# Substitutions in an antibody Fv against the protease Prp

The target was the ribosomal processing cysteine protease Prp from Oscillospiraceae.

Target sequence: MVVCDFLKDPKGELLGFLMEGHAGSGREDKGEEIVCAAVSSAAYLVVNTITDVLHAEAVVDTADGRCSLKLPSGRAYSSQPILEGFKLHMLGLEEQYPKRIKVRYQEV

Starting Fv, with heavy (H:) and light (L:) chains each numbered sequentially: VH: QVQLQQSGAELVKPGASVKISCKASGYSDTISFDNWVKQRPGKGLEWIGQIRPQTGVTNYNGKFKGKATLTADKSSSTAYMQFSSLTSEDSAVYFCARFEPDPDEIWMYWGQGTTLTVSS VL: DIQMTQTTSSLSASLGDRVSISCRASQDIGRGVNWYQQKPDGTVKLLIHYASDLQSGVPSRFSGSGFGTDYSLTITNLEQEDIATYFCQQDLVVHSTFGAGTKLEIK

All structures and binding effects were computed, not measured.

## L:valine 94 to isoleucine

Changing L:valine 94 to isoleucine was predicted to be affinity-reducing. L:Val94 had rested against target Arg104 and Gln106 while its backbone hydrogen-bonded to that of target Tyr105. The variant could not be placed reliably on the target, so its contacts were unknown. Isoleucine is only a methylene larger, which suggested little spare room beside the paired backbones.

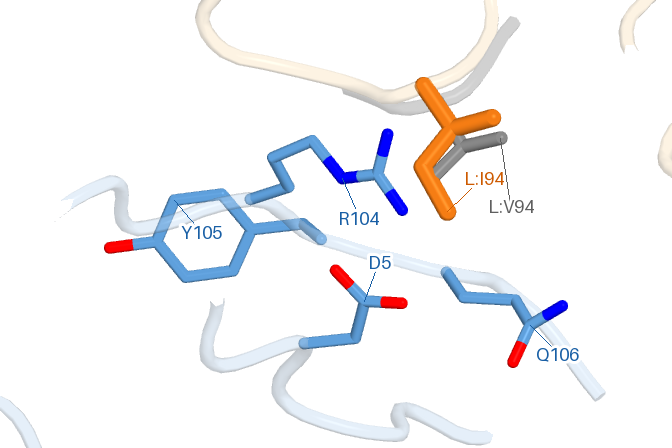
L:valine 94 to isoleucine, with the old side chain gray, the new one orange, and target Asp5, Arg104, Tyr105 and Gln106 blue. These views use one predicted model apiece and draw its polar contacts as dashes; the discussion ignores those that don't recur across predictions.

## H:arginine 52 to histidine and L:valine 94 to isoleucine

The variant combining H:arginine 52 to histidine with L:valine 94 to isoleucine was expected to bind less avidly than the parent sequence. H:Arg52 had formed a salt bridge with target Glu20, which a shorter, mostly neutral histidine would struggle to keep. No dependable complex emerged, and because L:Ile94 had been unfavorable alone, histidine's own effect remained unclear.

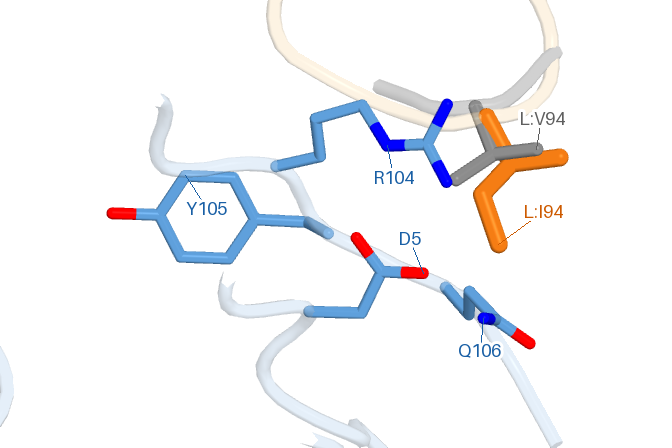
L:valine 94 to isoleucine, overlaid on the earlier design's pose, with target Asp5, Arg104, Tyr105 and Gln106.

## H:phenylalanine 99 to glutamine

Once H:phenylalanine 99 was changed to glutamine, predicted affinity was lower. The ring had lain against target Met1 and Lys102, both of which offer stretches of nonpolar side chain. The variant's binding geometry was uncertain, but a flexible, polar amide probably covered that surface poorly.

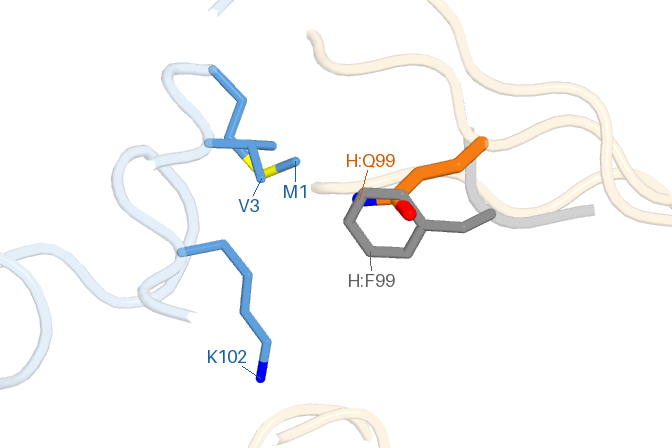
H:phenylalanine 99 to glutamine, with target Met1, Val3 and Lys102.

## H:phenylalanine 33 to serine

The prediction for H:phenylalanine 33 to serine was an affinity-reducing effect. H:Phe33 had contacted Val3 and Arg104 on the target's strands. No reliable arrangement was found for the variant, though small, polar serine would plausibly leave a gap where the ring had been.

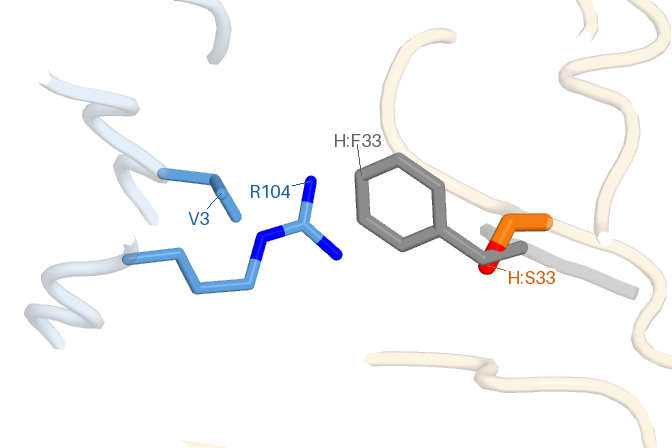
H:phenylalanine 33 to serine, with target Val3 and Arg104.

## H:phenylalanine 99 to tyrosine and L:tyrosine 50 to alanine

With H:phenylalanine 99 to tyrosine and L:tyrosine 50 to alanine, the Fv was expected to bind less tightly than the parent sequence, still the starting design. L:Tyr50 had covered target Glu94, Glu95 and Pro98 and hydrogen-bonded to the Glu95 backbone. Alanine removed that ring, while H:Tyr99 added a hydroxyl to the ring that had met target Met1 and Lys102. The complex was unresolved, and either change could have been responsible.

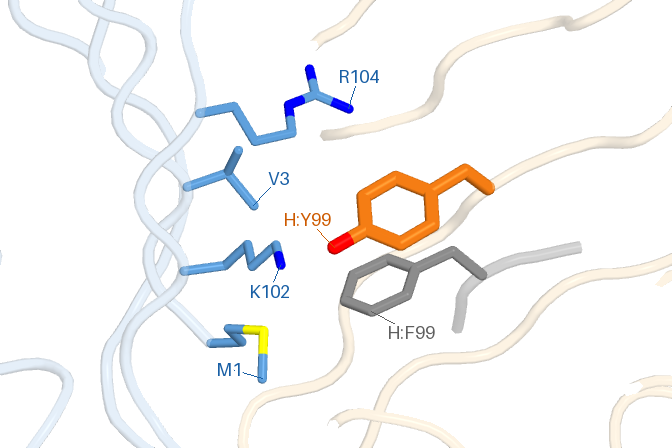
H:phenylalanine 99 to tyrosine, with target Met1, Val3, Lys102 and Arg104.

## H:isoleucine 106 to tyrosine

Once H:isoleucine 106 was changed to tyrosine, computed affinity was higher. Isoleucine in this CDR-H3 position had touched target Met1 and Lys99, whereas tyrosine made no consistent contact with the target, so the contacts did not explain the gain. This variant became the parent sequence.

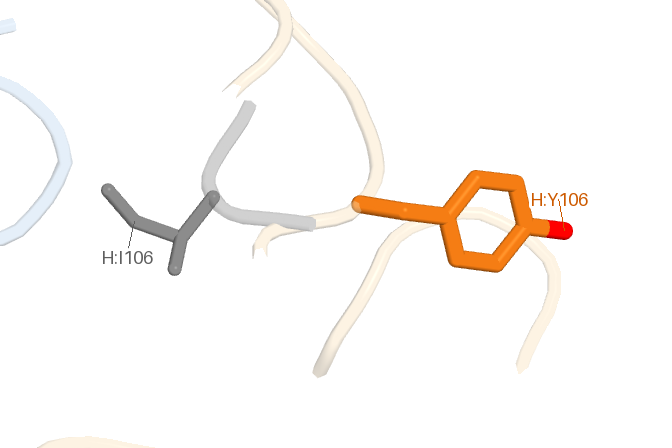
H:isoleucine 106 to tyrosine, with the old binder overlaid on the new pose and no target residue near enough to draw.

## H:asparagine 59 to isoleucine and L:tyrosine 50 to phenylalanine

Together, H:asparagine 59 to isoleucine and L:tyrosine 50 to phenylalanine were predicted to be affinity-neutral. H:Ile59 settled against target Gln106, which asparagine had only grazed. L:Phe50 kept the contacts with target Glu94, Glu95 and Pro98, suggesting that the ring mattered more than its hydroxyl. Elsewhere, H:Arg52 lost both a salt bridge to target Asp5 and an unfavorable approach to target Arg104. Gains and losses may have cancelled, and neither substitution was kept.

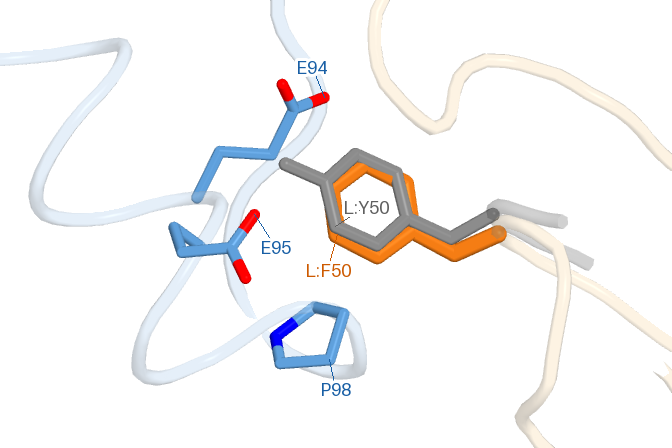
L:tyrosine 50 to phenylalanine, with target Glu94, Glu95 and Pro98.

## H:arginine 52 to asparagine

The H:arginine 52 to asparagine variant was expected to bind less avidly than the parent sequence. Arginine had formed salt bridges with target Asp5 and Glu20, despite lying near the positive target Arg104. The variant's placement was uncertain, but short, polar asparagine may have surrendered those bridges without offering useful packing in return.

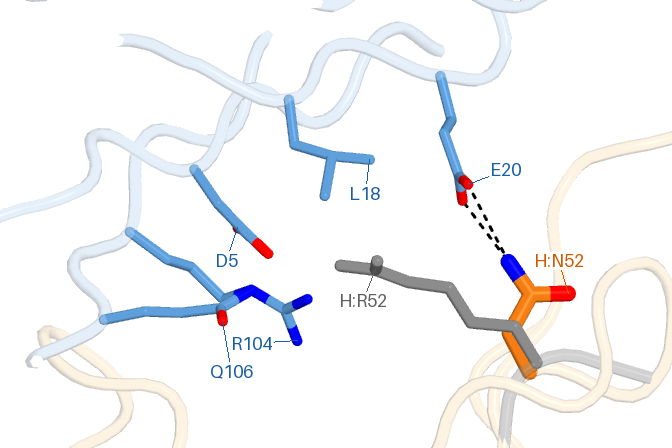
H:arginine 52 to asparagine, with target Asp5, Leu18, Glu20, Arg104 and Gln106.

## H:isoleucine 31 to asparagine and L:aspartate 53 to isoleucine

With H:isoleucine 31 to asparagine and L:aspartate 53 to isoleucine in the sequence, modelled affinity was lower. H:Ile31 had sat against target Val3, Glu20 and Gly21, and L:Asp53 against target Pro98. Losing nonpolar contact in CDR-H1 was a plausible cause, but there was no trustworthy structure and neither substitution was tried alone.

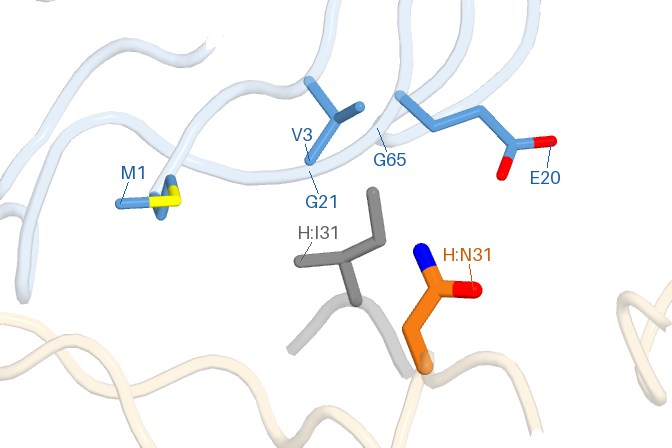
H:isoleucine 31 to asparagine, with target Met1, Val3, Glu20, Gly21 and Gly65.

## H:proline 101 to leucine and L:leucine 92 to histidine

The pairing of H:proline 101 to leucine with L:leucine 92 to histidine was predicted to be affinity-enhancing. H:Leu101 contacted target Met1, as proline had, and L:His92 retained both the packing and the backbone hydrogen bond with target Tyr105. H:Ile31 lost contact with target Val3.

Replacing proline frees a backbone NH, and histidine can stack against an aromatic ring, but the largely unchanged contacts established neither explanation. Both substitutions were carried forward.

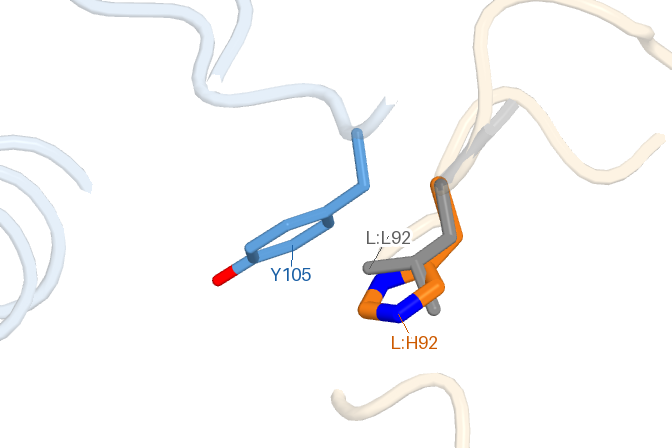
L:leucine 92 to histidine, with target Tyr105.

## L:tyrosine 50 to aspartate

The L:tyrosine 50 to aspartate variant was expected to bind far less avidly than the parent sequence. Tyrosine had spanned target Pro98 and the helical Glu94 and Glu95. No credible complex was obtained with aspartate, which probably imposed a double penalty by removing the ring and bringing negative charge toward the glutamates.

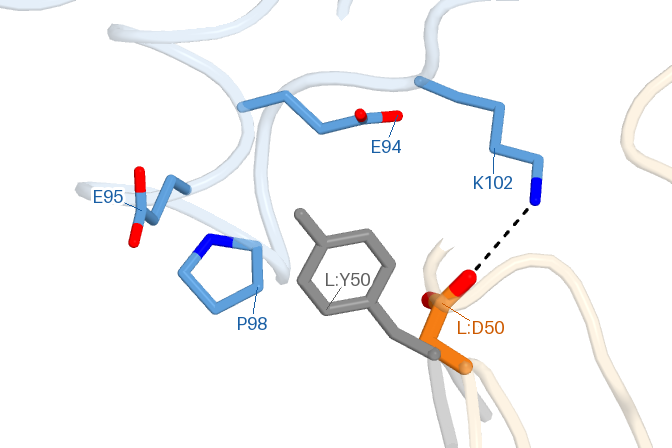
L:tyrosine 50 to aspartate, with target Glu94, Glu95, Pro98 and Lys102.

## H:arginine 52 to isoleucine and L:valine 93 to glutamine

Once H:arginine 52 to isoleucine and L:valine 93 to glutamine were in place, predicted affinity was higher. H:Ile52 gave up the salt bridge to target Glu20 but still leaned against that residue. L:Gln93 only brushed target Arg104 and Tyr105, where valine had pressed against Tyr105, and neighboring L:Val94 gained contact with target Asp5.

The salt bridge was therefore dispensable in this setting. Isoleucine may have supplied nonpolar packing that histidine and asparagine could not, although the credit belonged to the pair. Both entered the parent sequence.

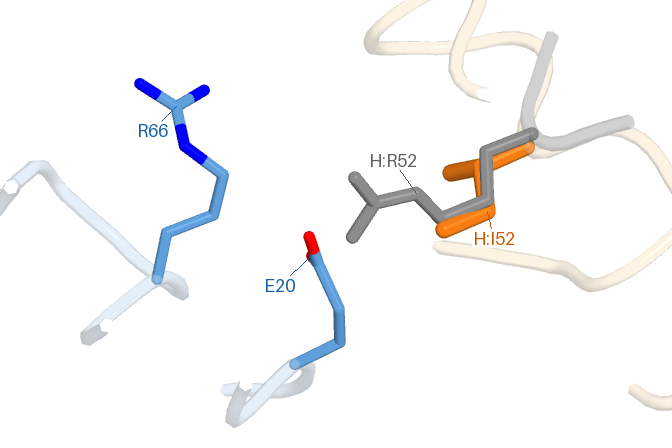
H:arginine 52 to isoleucine, with target Glu20 and Arg66.

## L:glycine 32 to serine

Changing L:glycine 32 to serine was computed to be affinity-enhancing. Glycine had scarcely reached target Lys102, whereas serine hydrogen-bonded to it. A small polar partner for this lysine apparently outweighed losses elsewhere: the contact of H:Ile31 with target Gly65, and the backbone hydrogen bond between H:Asp102 and target Met1. Serine was kept.

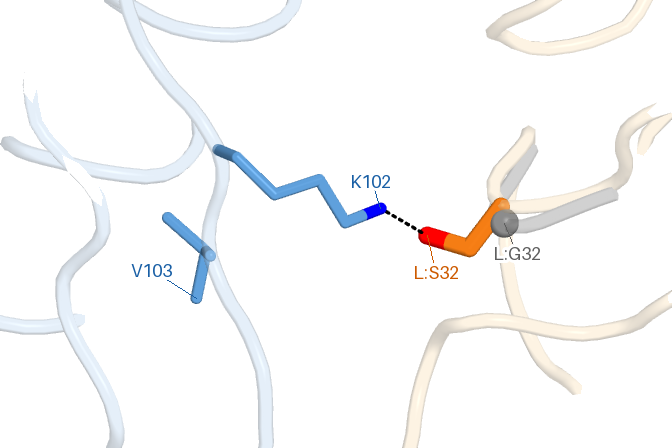
L:glycine 32 to serine, with target Lys102 and Val103.

## H:glutamate 100 to proline and L:aspartate 53 to leucine

The variant carrying H:glutamate 100 to proline and L:aspartate 53 to leucine was expected to bind more avidly than the parent sequence. Neither H:Glu100 nor H:Pro100 made lasting target contact. L:Leu53 met target Pro98, as aspartate had, and H:Asp104 no longer lay close to the like-charged target Glu32.

Leucine may have suited the nonpolar proline ring better, while H:Pro100 may have stiffened CDR-H3. Their effects could not be separated, and both were retained.

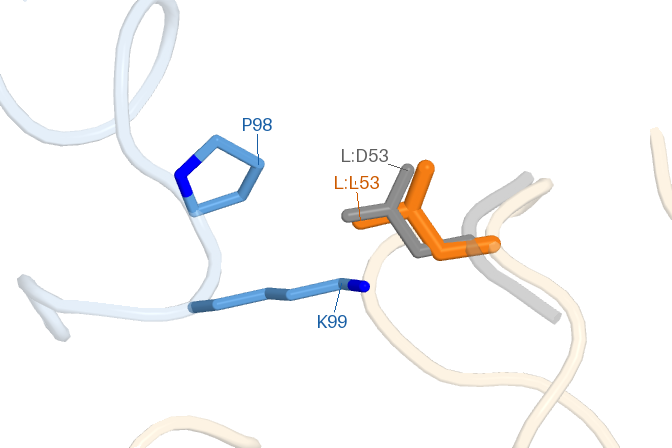
L:aspartate 53 to leucine, with target Pro98 and Lys99.

## H:phenylalanine 33 to tryptophan and L:valine 94 to glutamine

After H:phenylalanine 33 to tryptophan and L:valine 94 to glutamine were introduced, computed affinity was lower. H:Trp33 kept the contacts with target Val3 and Glu20 and added Arg104. L:Gln94 preserved those with target Arg104, Tyr105 and Gln106 but lost Asp5. Hydrogen bonds from H:Gln50 to target Arg104 and from H:Asn59 to target Gln106 also disappeared, suggesting that added bulk at one or both sites disturbed the neighbors. The pair was dropped.

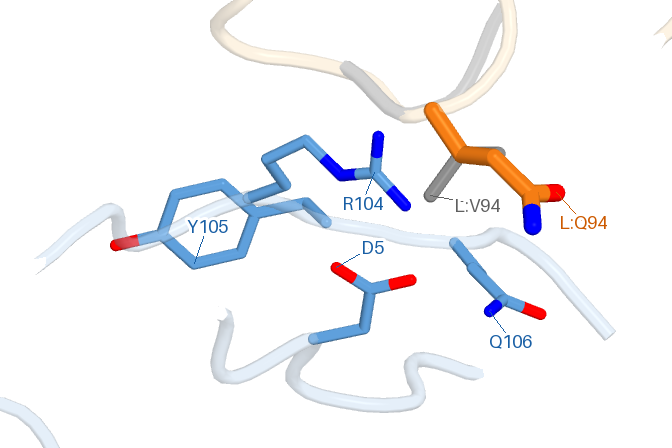
L:valine 94 to glutamine, with target Asp5, Arg104, Tyr105 and Gln106.

## H:tyrosine 106 to isoleucine

Reverting H:tyrosine 106 to isoleucine was predicted to be affinity-neutral. Tyrosine by now touched target Met1. Isoleucine held no stable contact, but H:Trp107 reached Met1 instead, perhaps compensating, while L:His49 lost contact with target Pro98. Tyrosine's earlier advantage thus seemed to depend on the surrounding sequence. The parent sequence kept H:Tyr106.

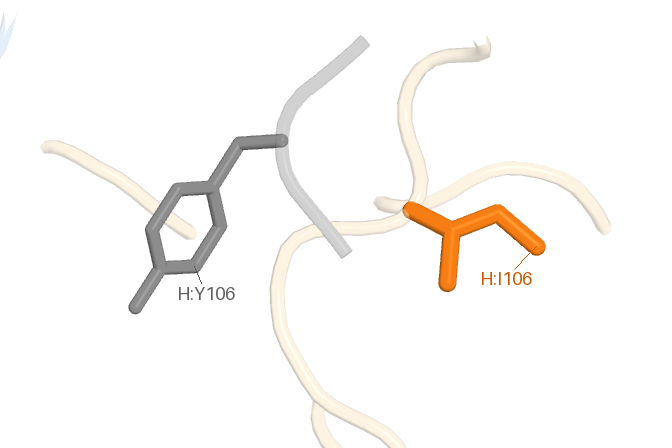
H:tyrosine 106 to isoleucine, with the old binder overlaid on the new pose and no target residue near enough to draw.

## The final design and what the predictions favored

The best design combined H:Ile52, H:Pro100, H:Leu101 and H:Tyr106 with L:Ser32, L:Leu53, L:His92 and L:Gln93. It was predicted to bind far better than the starting Fv, through a confidently modelled interface.

Final sequence: VH: QVQLQQSGAELVKPGASVKISCKASGYSDTISFDNWVKQRPGKGLEWIGQIIPQTGVTNYNGKFKGKATLTADKSSSTAYMQFSSLTSEDSAVYFCARFPLDPDEYWMYWGQGTTLTVSS VL: DIQMTQTTSSLSASLGDRVSISCRASQDIGRSVNWYQQKPDGTVKLLIHYASLLQSGVPSRFSGSGFGTDYSLTITNLEQEDIATYFCQQDHQVHSTFGAGTKLEIK

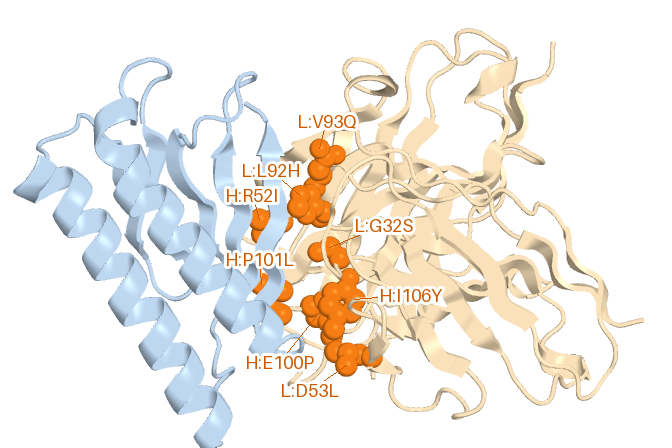
The final complex, with the target pale blue, the binder pale orange, and side chains that differ from the start as orange spheres.

On the heavy chain, the predictions favored nonpolar cover for target Met1, Val3 and Glu20, supplied by the rings of H:Phe33 and H:Phe99 and by aliphatic H:Ile52 and H:Leu101, the last also bonding to the Met1 backbone. Polar H:Gln50 and H:Asn59 provided hydrogen bonds to target Arg104 and Gln106.

On the light chain, they favored an aromatic ring such as L:Tyr50 over target Glu94, Glu95 and Pro98, with nonpolar L:Leu53 alongside. L:Arg31 complemented the charge of target Glu95, while acidic L:Asp91 and small, polar L:Ser32 held target Lys102. L:His92 and compact L:Val94 paired with the backbone of target Tyr105.

The predictions argued against replacing H:Phe33 or H:Phe99 with smaller polar residues, against enlarging L:Val94, and most strongly against exchanging the ring of L:Tyr50 for a negative charge.